# Fitting an antibody to a helix-turn-helix domain

This site on a helix-turn-helix type 11 domain-containing protein from Burkholderiales poses a mixed chemical problem. Arginines, asparagines and a glutamine lie among exposed leucine, isoleucine and methionine side chains, so a binder must cover greasy patches while finding partners for the polar groups it takes out of water.

Target sequence: MSMPAHDRLLAILSRNHIGLANAISGDALAKQMGCGARTIRALVLKLRENAVAVCGRPETGYYIANTAEEVDATCKLLETHGLHQLAVAARLRKTTLPELLGQLHLNT

Starting antibody Fv: VH: QVQLVQSGAEVKKPGASVKVSCKGSGYTFTNSNIHWVRQAPGQRLEWIGEIIVRVRIKYYNQKFKGRVTLTVDISASTAYMELSSLRSEDTAVYYCARTLNSPDIDGILDVWGQGTLVTVSS VL: DVVMTQSPLSLPVTPGEPASISCRSSYSLTDGLGNSYLNWYLQKPGQSPQLLIYGASNRASGVPDRFSGSGSGTDFTLKISRVEAEDVGVYYCMQLLVTEATFGQGTKVEIK

Predicted starting complex, target first:
Amino acid sequence: MSMPAHDRLLAILSRNHIGLANAISGDALAKQMGCGARTIRALVLKLRENAVAVCGRPETGYYIANTAEEVDATCKLLETHGLHQLAVAARLRKTTLPELLGQLHLNT
Amino acid sequence: QVQLVQSGAEVKKPGASVKVSCKGSGYTFTNSNIHWVRQAPGQRLEWIGEIIVRVRIKYYNQKFKGRVTLTVDISASTAYMELSSLRSEDTAVYYCARTLNSPDIDGILDVWGQGTLVTVSS
Amino acid sequence: DVVMTQSPLSLPVTPGEPASISCRSSYSLTDGLGNSYLNWYLQKPGQSPQLLIYGASNRASGVPDRFSGSGSGTDFTLKISRVEAEDVGVYYCMQLLVTEATFGQGTKVEIK
């Protein structure tokens, strides 16, 4: 029997860990789910890719957003990380970040 | 006192829809999640789905996929279950039940509504 | 999906005697922290179900101590140390490990 791990993580977070005060550490989730902390981070990413507002960090704890401010804070962290990755890509292509971002809008 | 009060009995024809309400009182409605469970005459309890009230995340029994819709009206402290394309096999008592949304509590249906009989007959 | 199997399905008992109900799941309900996602409910005649045991072994508030739950993994047991007339009804185990809950078939306890 196969159980999708990301569904299990979502169920744990949505039923027990809404809001900052109810955050659960990545290590506790890993122990609960019988997997490694790296797997928890990958599952959190998958939930975020599916538009689930999983807030927080592995060491301080994960939770489902309870407020618009928590959603916004999470979005800003993701935006900052994304821009950093694009800046690295632009450097590797020997171009600037504004030029790379312009190229990414080719079909919009 | 914590209680869940459901809407009254319904008689429907095949192909129609039914919407059962479940009003919570005596507690903070958004701190709980509402489950829906049905029981056909002489049969076991059958889980229909759950709505995580605060964030409106929904979980459904695959058997009912496409026919059931769970919603909430937080200002009225009321949950709703709508079942469409009714068949005679859907004749059952429909219950709502709550669990507290808390790190220490998981899937505990500690308060149940009184049940709503839905009869589907031609 | 997780299959829940109860036995026996019918359990006639003499008042004052013990009763034991088994519940088996097709998949382990116990997590890496030792928590079991298995609950027991009693539906008395003409009533809504009521919670008896949660987390396999914890009695709900107001439940007499003659009720006890045990087990882990895929095998769980509800015991009534001395059955009373008010204990008649249908006992259900329920799992909620992931997204979809399932109930066992129910065990009808009745006085013989």
């Amino acid at each position: 029997m196969s159980m999708p791990a990301h569904d299990r993580l979502l169920a744990i977070l949505s039923r027990n860990h809404i809001g900052l005060a109810n955050a659960i550490s990545g290590d506790a989730l890993a122990k609960q789910m019988g997997c490694g902390a790296r797997t928890i981070r990958a599952l959190v990413l998958k939930l975020r890719e599916n538009a689930v507002a999983v807030c927080g960090r592995p060491e301080t704890g994960y939770y489902i957003a309870n407020t618009a401010e928590e959603v916004d804070a999470t979005c800003k962290l993701l935006e900052t990380h994304g821009l950093h990755q694009l800046a690295v890509a632009a450097r590797l292509r020997k171009t600037t970040l504004p030029e790379l971002l312009g190229q990414l809008h080719l079909n919009t | 006192q914590v209680q869940l009060v459901q809407s009254g009995a319904e008689v429907k024809k095949p192909g129609a829809s039914v919407k059962v309400s479940c009003k919570g009182s005596g507690y903070t409605f958004t701190n709980s999640n509402i489950h829906w469970v049905r029981q056909a005459p002489g049969q076991r309890l059958e889980w229909i789905g759950e709505i995580i009230v605060r964030v409106r995340i929904k979980y459904y029994n695959q058997k009912f996929k496409g026919r059931v819709t769970l919603t909430v009206d937080i200002s009225a402290s009321t949950a709703y279950m709508e079942l469409s394309s009714l068949r005679s096999e859907d004749t059952a008592v429909y219950y709502c039940a709550r669990t507290l949304n808390s790190p220490d509590i998981d899937g505990i249906l500690d308060v149940w509504g009184q049940g709503t009989l839905v009869t589907v007959s031609s | 999906d997780v299959v829940m199997t109860q036995s026996p399905l019918s359990l006639p008992v003499t008042p004052g005697e013990p009763a034991s109900i088994s519940c088996r799941s097709s998949y382990s309900l116990t997590d890496g922290l030792g928590n079991s996602y298995l609950n027991w409910y009693l539906q008395k005649p003409g009533q809504s179900p009521q919670l008896l045991i949660y987390g396999a072994s914890n009695r709900a508030s107001g439940v007499p101590d003659r009720f006890s739950g045990s087990g882990s993994g895929t095998d769980f047991t509800l015991k009534i140390s001395r059955v009373e007339a008010e204990d008649v009804g249908v006992y259900y185990c329920m799992q909620l490990l992931v997204t979809e809950a399932t109930f066992g078939q129910g065990t009808k306890v009745e006085i013989k």

Nothing was assayed; every structure and every effect on binding was a model's prediction. H: and L: mark the binder's heavy and light chains, target residues have no prefix, and numbering is sequential along each chain. Each mutant was built on and compared with the current lead, initially the starting Fv.

## CDR-H2 and the light-chain loops

Applied to the starting Fv, H:V55D was predicted to disfavor binding strongly. H:Val55 in CDR-H2 had rested against Ile18, whereas the mutant could not be placed reliably on the target. A carboxylate is costly to strip of water and probably made a poor neighbor for isoleucine. Valine stayed.

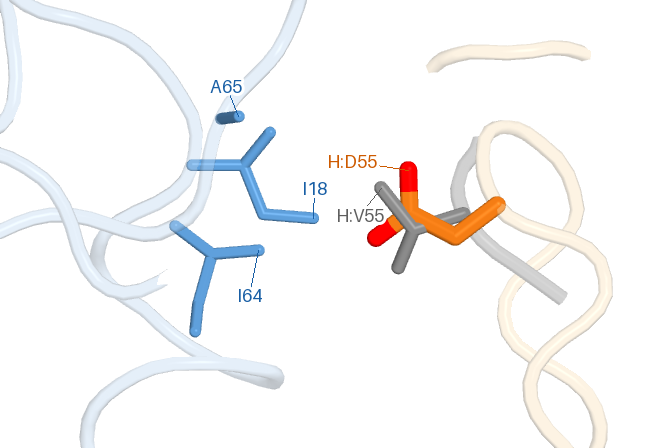
H:V55D overlaid on the earlier pose near Ile18, Ile64 and Ala65, with the old side chain gray, the new one orange and target residues blue. These views use one predicted model apiece and draw its polar contacts as dashes; the text goes by what most predictions agree on, which may be fewer bonds.

The computed verdict on L:D31N was reduced binding. L:Asp31 in CDR-L1 had packed against Gln32, but asparagine only grazed Gln32 and Arg8. Elsewhere, the hydrogen bonds from H:Arg54 to Asn66 and from H:Asn101 to the Ser14 backbone disappeared. Since the two side chains are similar in shape, the negative charge may have mattered near Arg8. Aspartate was retained.

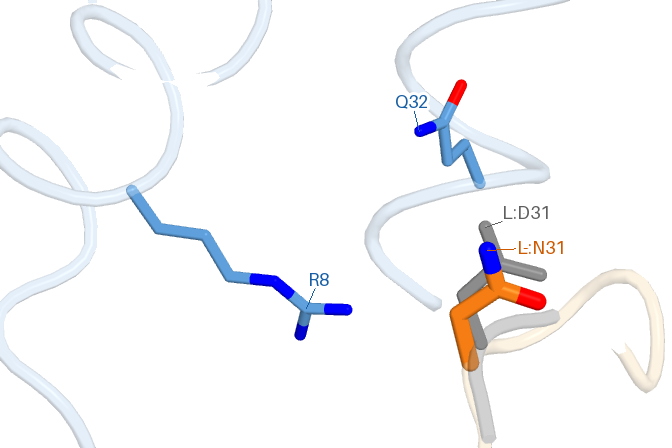
L:D31N beside target Arg8 and Gln32.

Once L:L97R was made, the binder was expected to grip far more loosely than the current lead. L:Leu97 in CDR-L3 had contacted Met3, and the arginine mutant had no dependable pose. Positive charge close to Arg8 was a plausible cause, and the substitution was dropped.

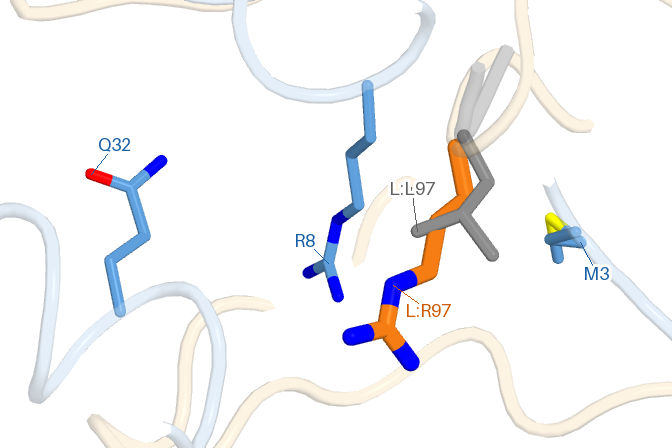
L:L97R overlaid on the earlier pose, with Met3, Arg8 and Gln32.

When H:I52E was introduced, predicted binding weakened. H:Ile52 in CDR-H2 had lain against Ser14 and Arg15. Glutamate instead formed a salt bridge with Arg41, with the antibody in a different pose. The new ion pair apparently did not repay the loss of the original fit, so isoleucine stayed.

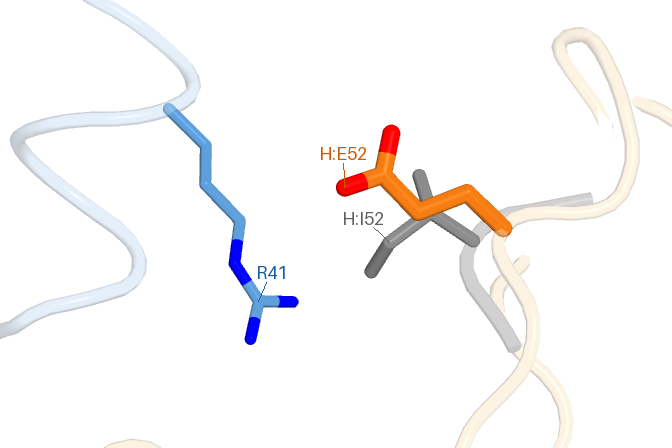
H:I52E with target Arg41, the old binder overlaid on the new pose.

In the model, H:Y59L strongly disfavored binding. H:Tyr59 in CDR-H2 had packed against Leu10 and Arg15 while hydrogen-bonding to Ser14, and no convincing complex emerged without it. Leucine offers neither a broad ring nor a hydroxyl, so either loss could have been responsible. Tyrosine was kept.

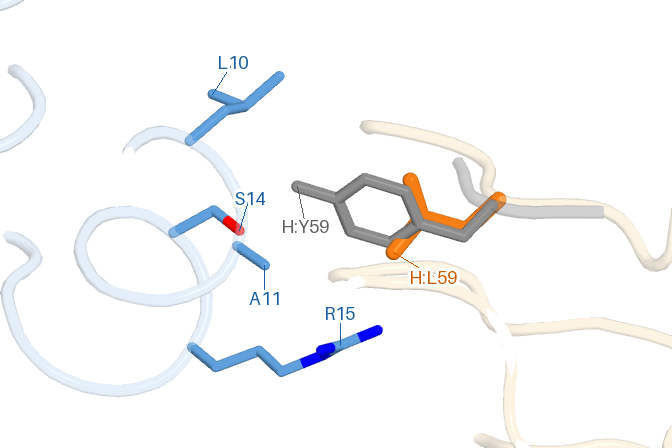
H:Y59L overlaid on the earlier pose, with Leu10, Ala11, Ser14 and Arg15.

For H:V55Y, the verdict was greatly reduced predicted binding. Valine's contact with Ile18 gave way to an uncertain pose, and the mutant was discarded. Taken with the aspartate result, this suggested that the position needs a side chain both nonpolar and compact.

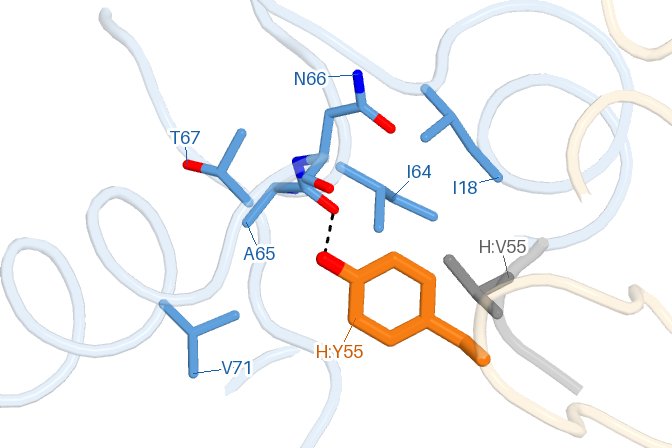
H:V55Y among target residues including Ile18, Ile64 and Asn66.

## Around Arg15 and Gln32

With H:E50W in place, the modelled grip was looser than the current lead's. H:Glu50 in CDR-H2 had formed a salt bridge with Arg15. Tryptophan packed against Ser14 and Arg15 but could not supply a countercharge. H:Arg54 and H:Val55 also lost touch with Ile18, suggesting that the bulky ring disturbed the loop's fit. Despite a new backbone hydrogen bond from L:Leu96 to Arg15, the mutant was set aside.

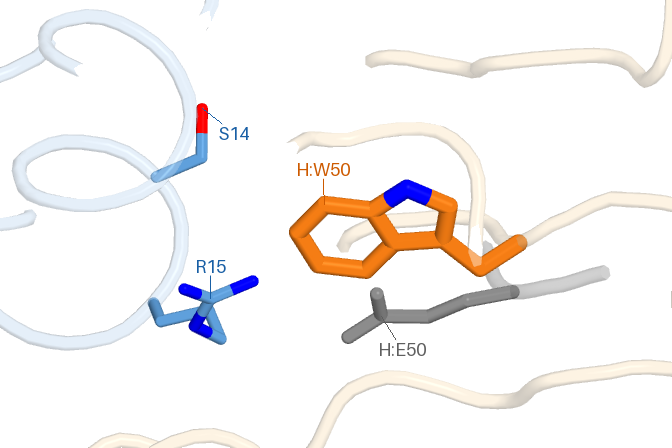
H:E50W beside target Ser14 and Arg15.

Introducing L:L96F left predicted binding essentially unchanged. L:Leu96 in CDR-L3 had packed against Arg15, which phenylalanine only brushed. The contacts of H:Tyr59 with Arg15 and L:Val98 with Arg8 also lapsed. A larger hydrophobe seemed tolerable without adding anything, so leucine remained.

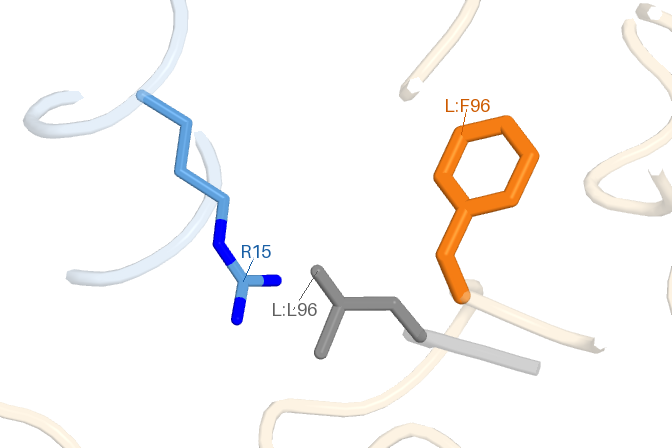
L:L96F beside target Arg15.

Applied to the current lead, L:Y37R was computed to disfavor binding heavily. L:Tyr37 in CDR-L1 had hydrogen-bonded to Gln32, while the mutant found no trustworthy placement. Swapping a rigid ring for a flexible cation may have sacrificed that bond and repelled nearby Arg8. It was not carried forward.

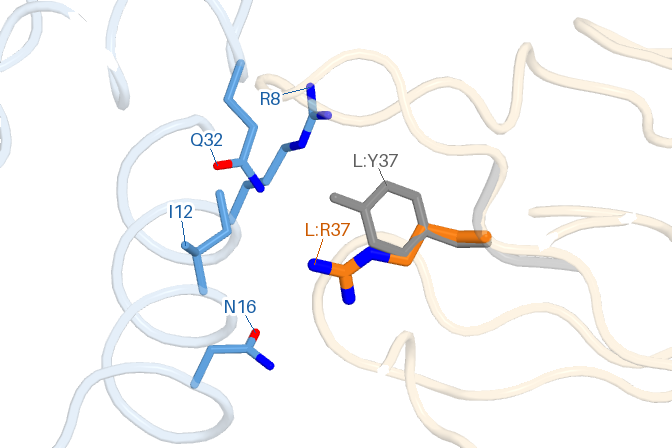
L:Y37R overlaid on the earlier pose, with Arg8, Ile12, Asn16 and Gln32.

The prediction for L:L96Q was sharply reduced binding. Leucine had sat against Arg15, but the glutamate-sized amide of glutamine left the pose too uncertain to read. Given that phenylalanine was tolerated, nonpolar character probably mattered more here than exact shape. Leucine again stayed.

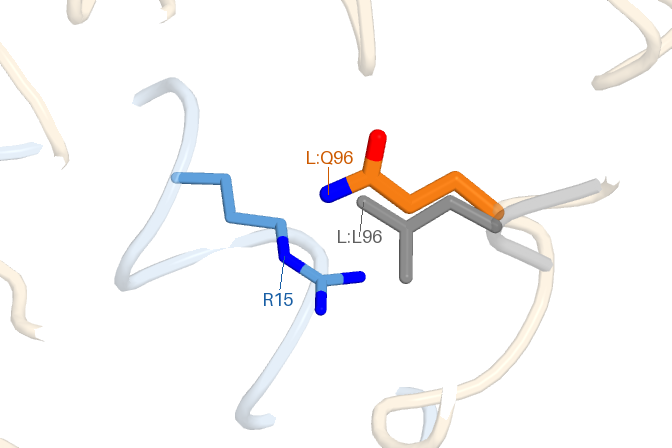
L:L96Q beside target Arg15.

## CDR-H3 at Asn16 and the light chain near Arg8

Once H:D106P was made, the binder was expected to grip more tightly, and this mutant became the current lead. H:Asp106 in CDR-H3 had packed against Asn16, which proline barely reached. New hydrogen bonds appeared elsewhere, from H:Asn33 to the Arg15 backbone and between the backbones of L:Gly32 and Lys31, although H:Tyr59 lost contact with Arg15. Proline restricts backbone motion and may have steadied the loop; removing the charge could also have helped.

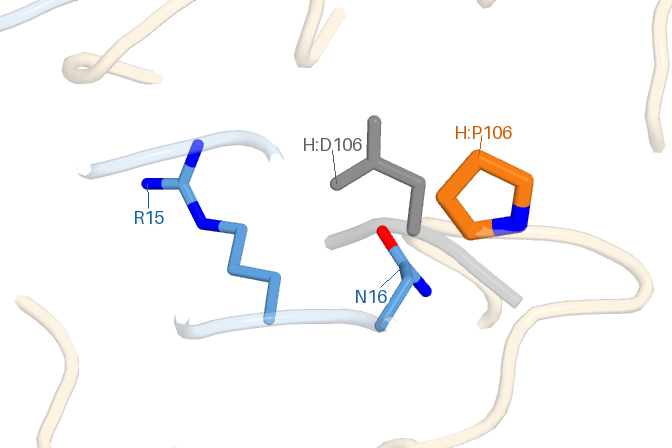
H:D106P beside target Arg15 and Asn16.

When L:D31K was introduced into that lead, modelled binding weakened drastically. Aspartate had contacted Gln32, whereas lysine yielded no reliable pose and was rejected. Neutralizing this position had hurt, and reversing its charge hurt badly, consistent with a preference for an acid near Arg8 and the target's Lys31.

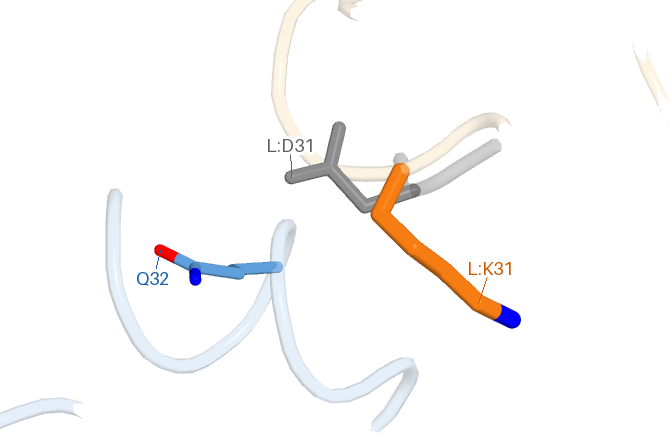
L:D31K overlaid on the earlier pose, with target Gln32.

Added to the current lead, L:L97F was predicted to favor binding and was carried forward. In this background L:Leu97 had no consistent target contact. Phenylalanine packed against Arg8, while neighboring L:Val98 gave up its own contact there. An aromatic face can pair favorably with arginine, which might explain why a ring suited a position where a cation had not.

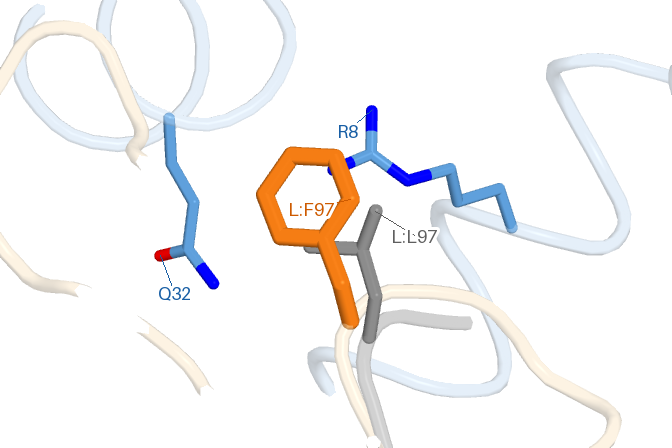
L:L97F beside target Arg8 and Gln32.

The modelled verdict on H:I105Y was roughly unchanged binding. H:Ile105 in CDR-H3 only skimmed Asn16 in the current lead, whereas tyrosine hydrogen-bonded to it through the backbone. H:Arg54 gained packing against Asn66 and H:Val55 against Ile64, but H:Glu50 and H:Ile52 lost theirs against Arg15. These shifts may have cancelled out, and the substitution was not kept.

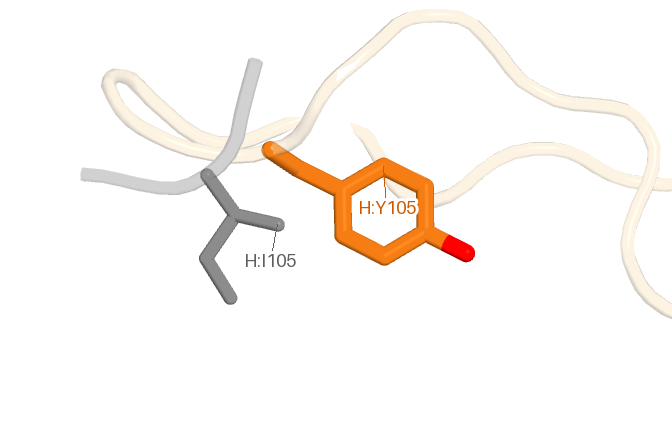
H:I105Y, with no target residue close enough to draw.

With H:I105S made instead, the predicted grip was tighter than the current lead's, and serine was adopted. The glancing contact with Asn16 again became a backbone hydrogen bond. H:Arg54 gained packing against Asn66, L:Tyr27 met Met3, and L:Gly32 bonded to the Gln32 backbone, while losses included the H:Asn33 bond to Arg15. Because tyrosine also bonded to Asn16, that bond alone could not explain the gain. A small polar side chain may simply have suited the loop better.

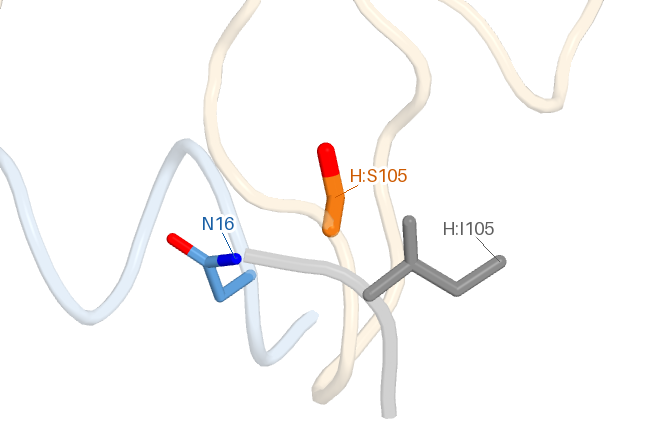
H:I105S beside target Asn16.

## The whole interface

The best design overall carried H:I105S/H:D106P/L:L97F and was predicted to bind far better than the starting Fv, with a confidently modelled interface.

Final sequence: VH: QVQLVQSGAEVKKPGASVKVSCKGSGYTFTNSNIHWVRQAPGQRLEWIGEIIVRVRIKYYNQKFKGRVTLTVDISASTAYMELSSLRSEDTAVYYCARTLNSPDSPGILDVWGQGTLVTVSS VL: DVVMTQSPLSLPVTPGEPASISCRSSYSLTDGLGNSYLNWYLQKPGQSPQLLIYGASNRASGVPDRFSGSGSGTDFTLKISRVEAEDVGVYYCMQLFVTEATFGQGTKVEIK

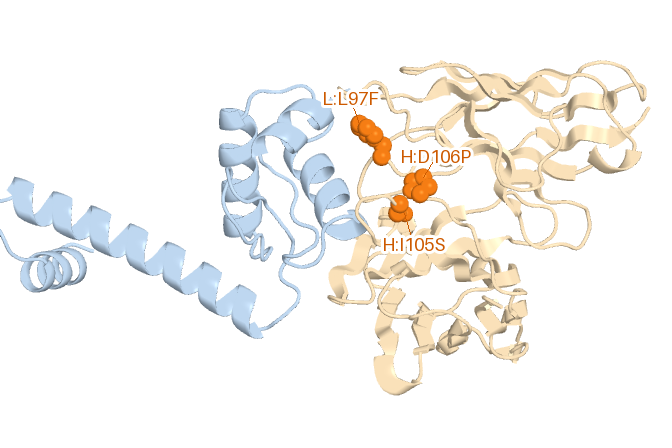
The final complex, with the target pale blue, the binder pale orange and side chains that differ from the start as orange spheres.

The predictions favored surrounding Arg15 with an acid at H:50, a hydrophobe at L:96, and backbone hydrogen bonds from L:Val98 and L:Thr99. Alongside, they preferred isoleucine at H:52 against Ser14, tyrosine at H:59 spanning Leu10 and Ser14, and compact valine at H:55 against Ile18 and Ile64. The patch around Arg8 and Gln32 was best served by aspartate at L:31, tyrosine at L:37 and phenylalanine at L:97. Near Asn16, serine at H:105 and proline at H:106 were favored, possibly for their effect on loop shape.

The same predictions argued against positive charge at L:31, L:37 or L:97, acids at H:52 or H:55, a polar amide at L:96, and bulky rings at H:50 or H:55.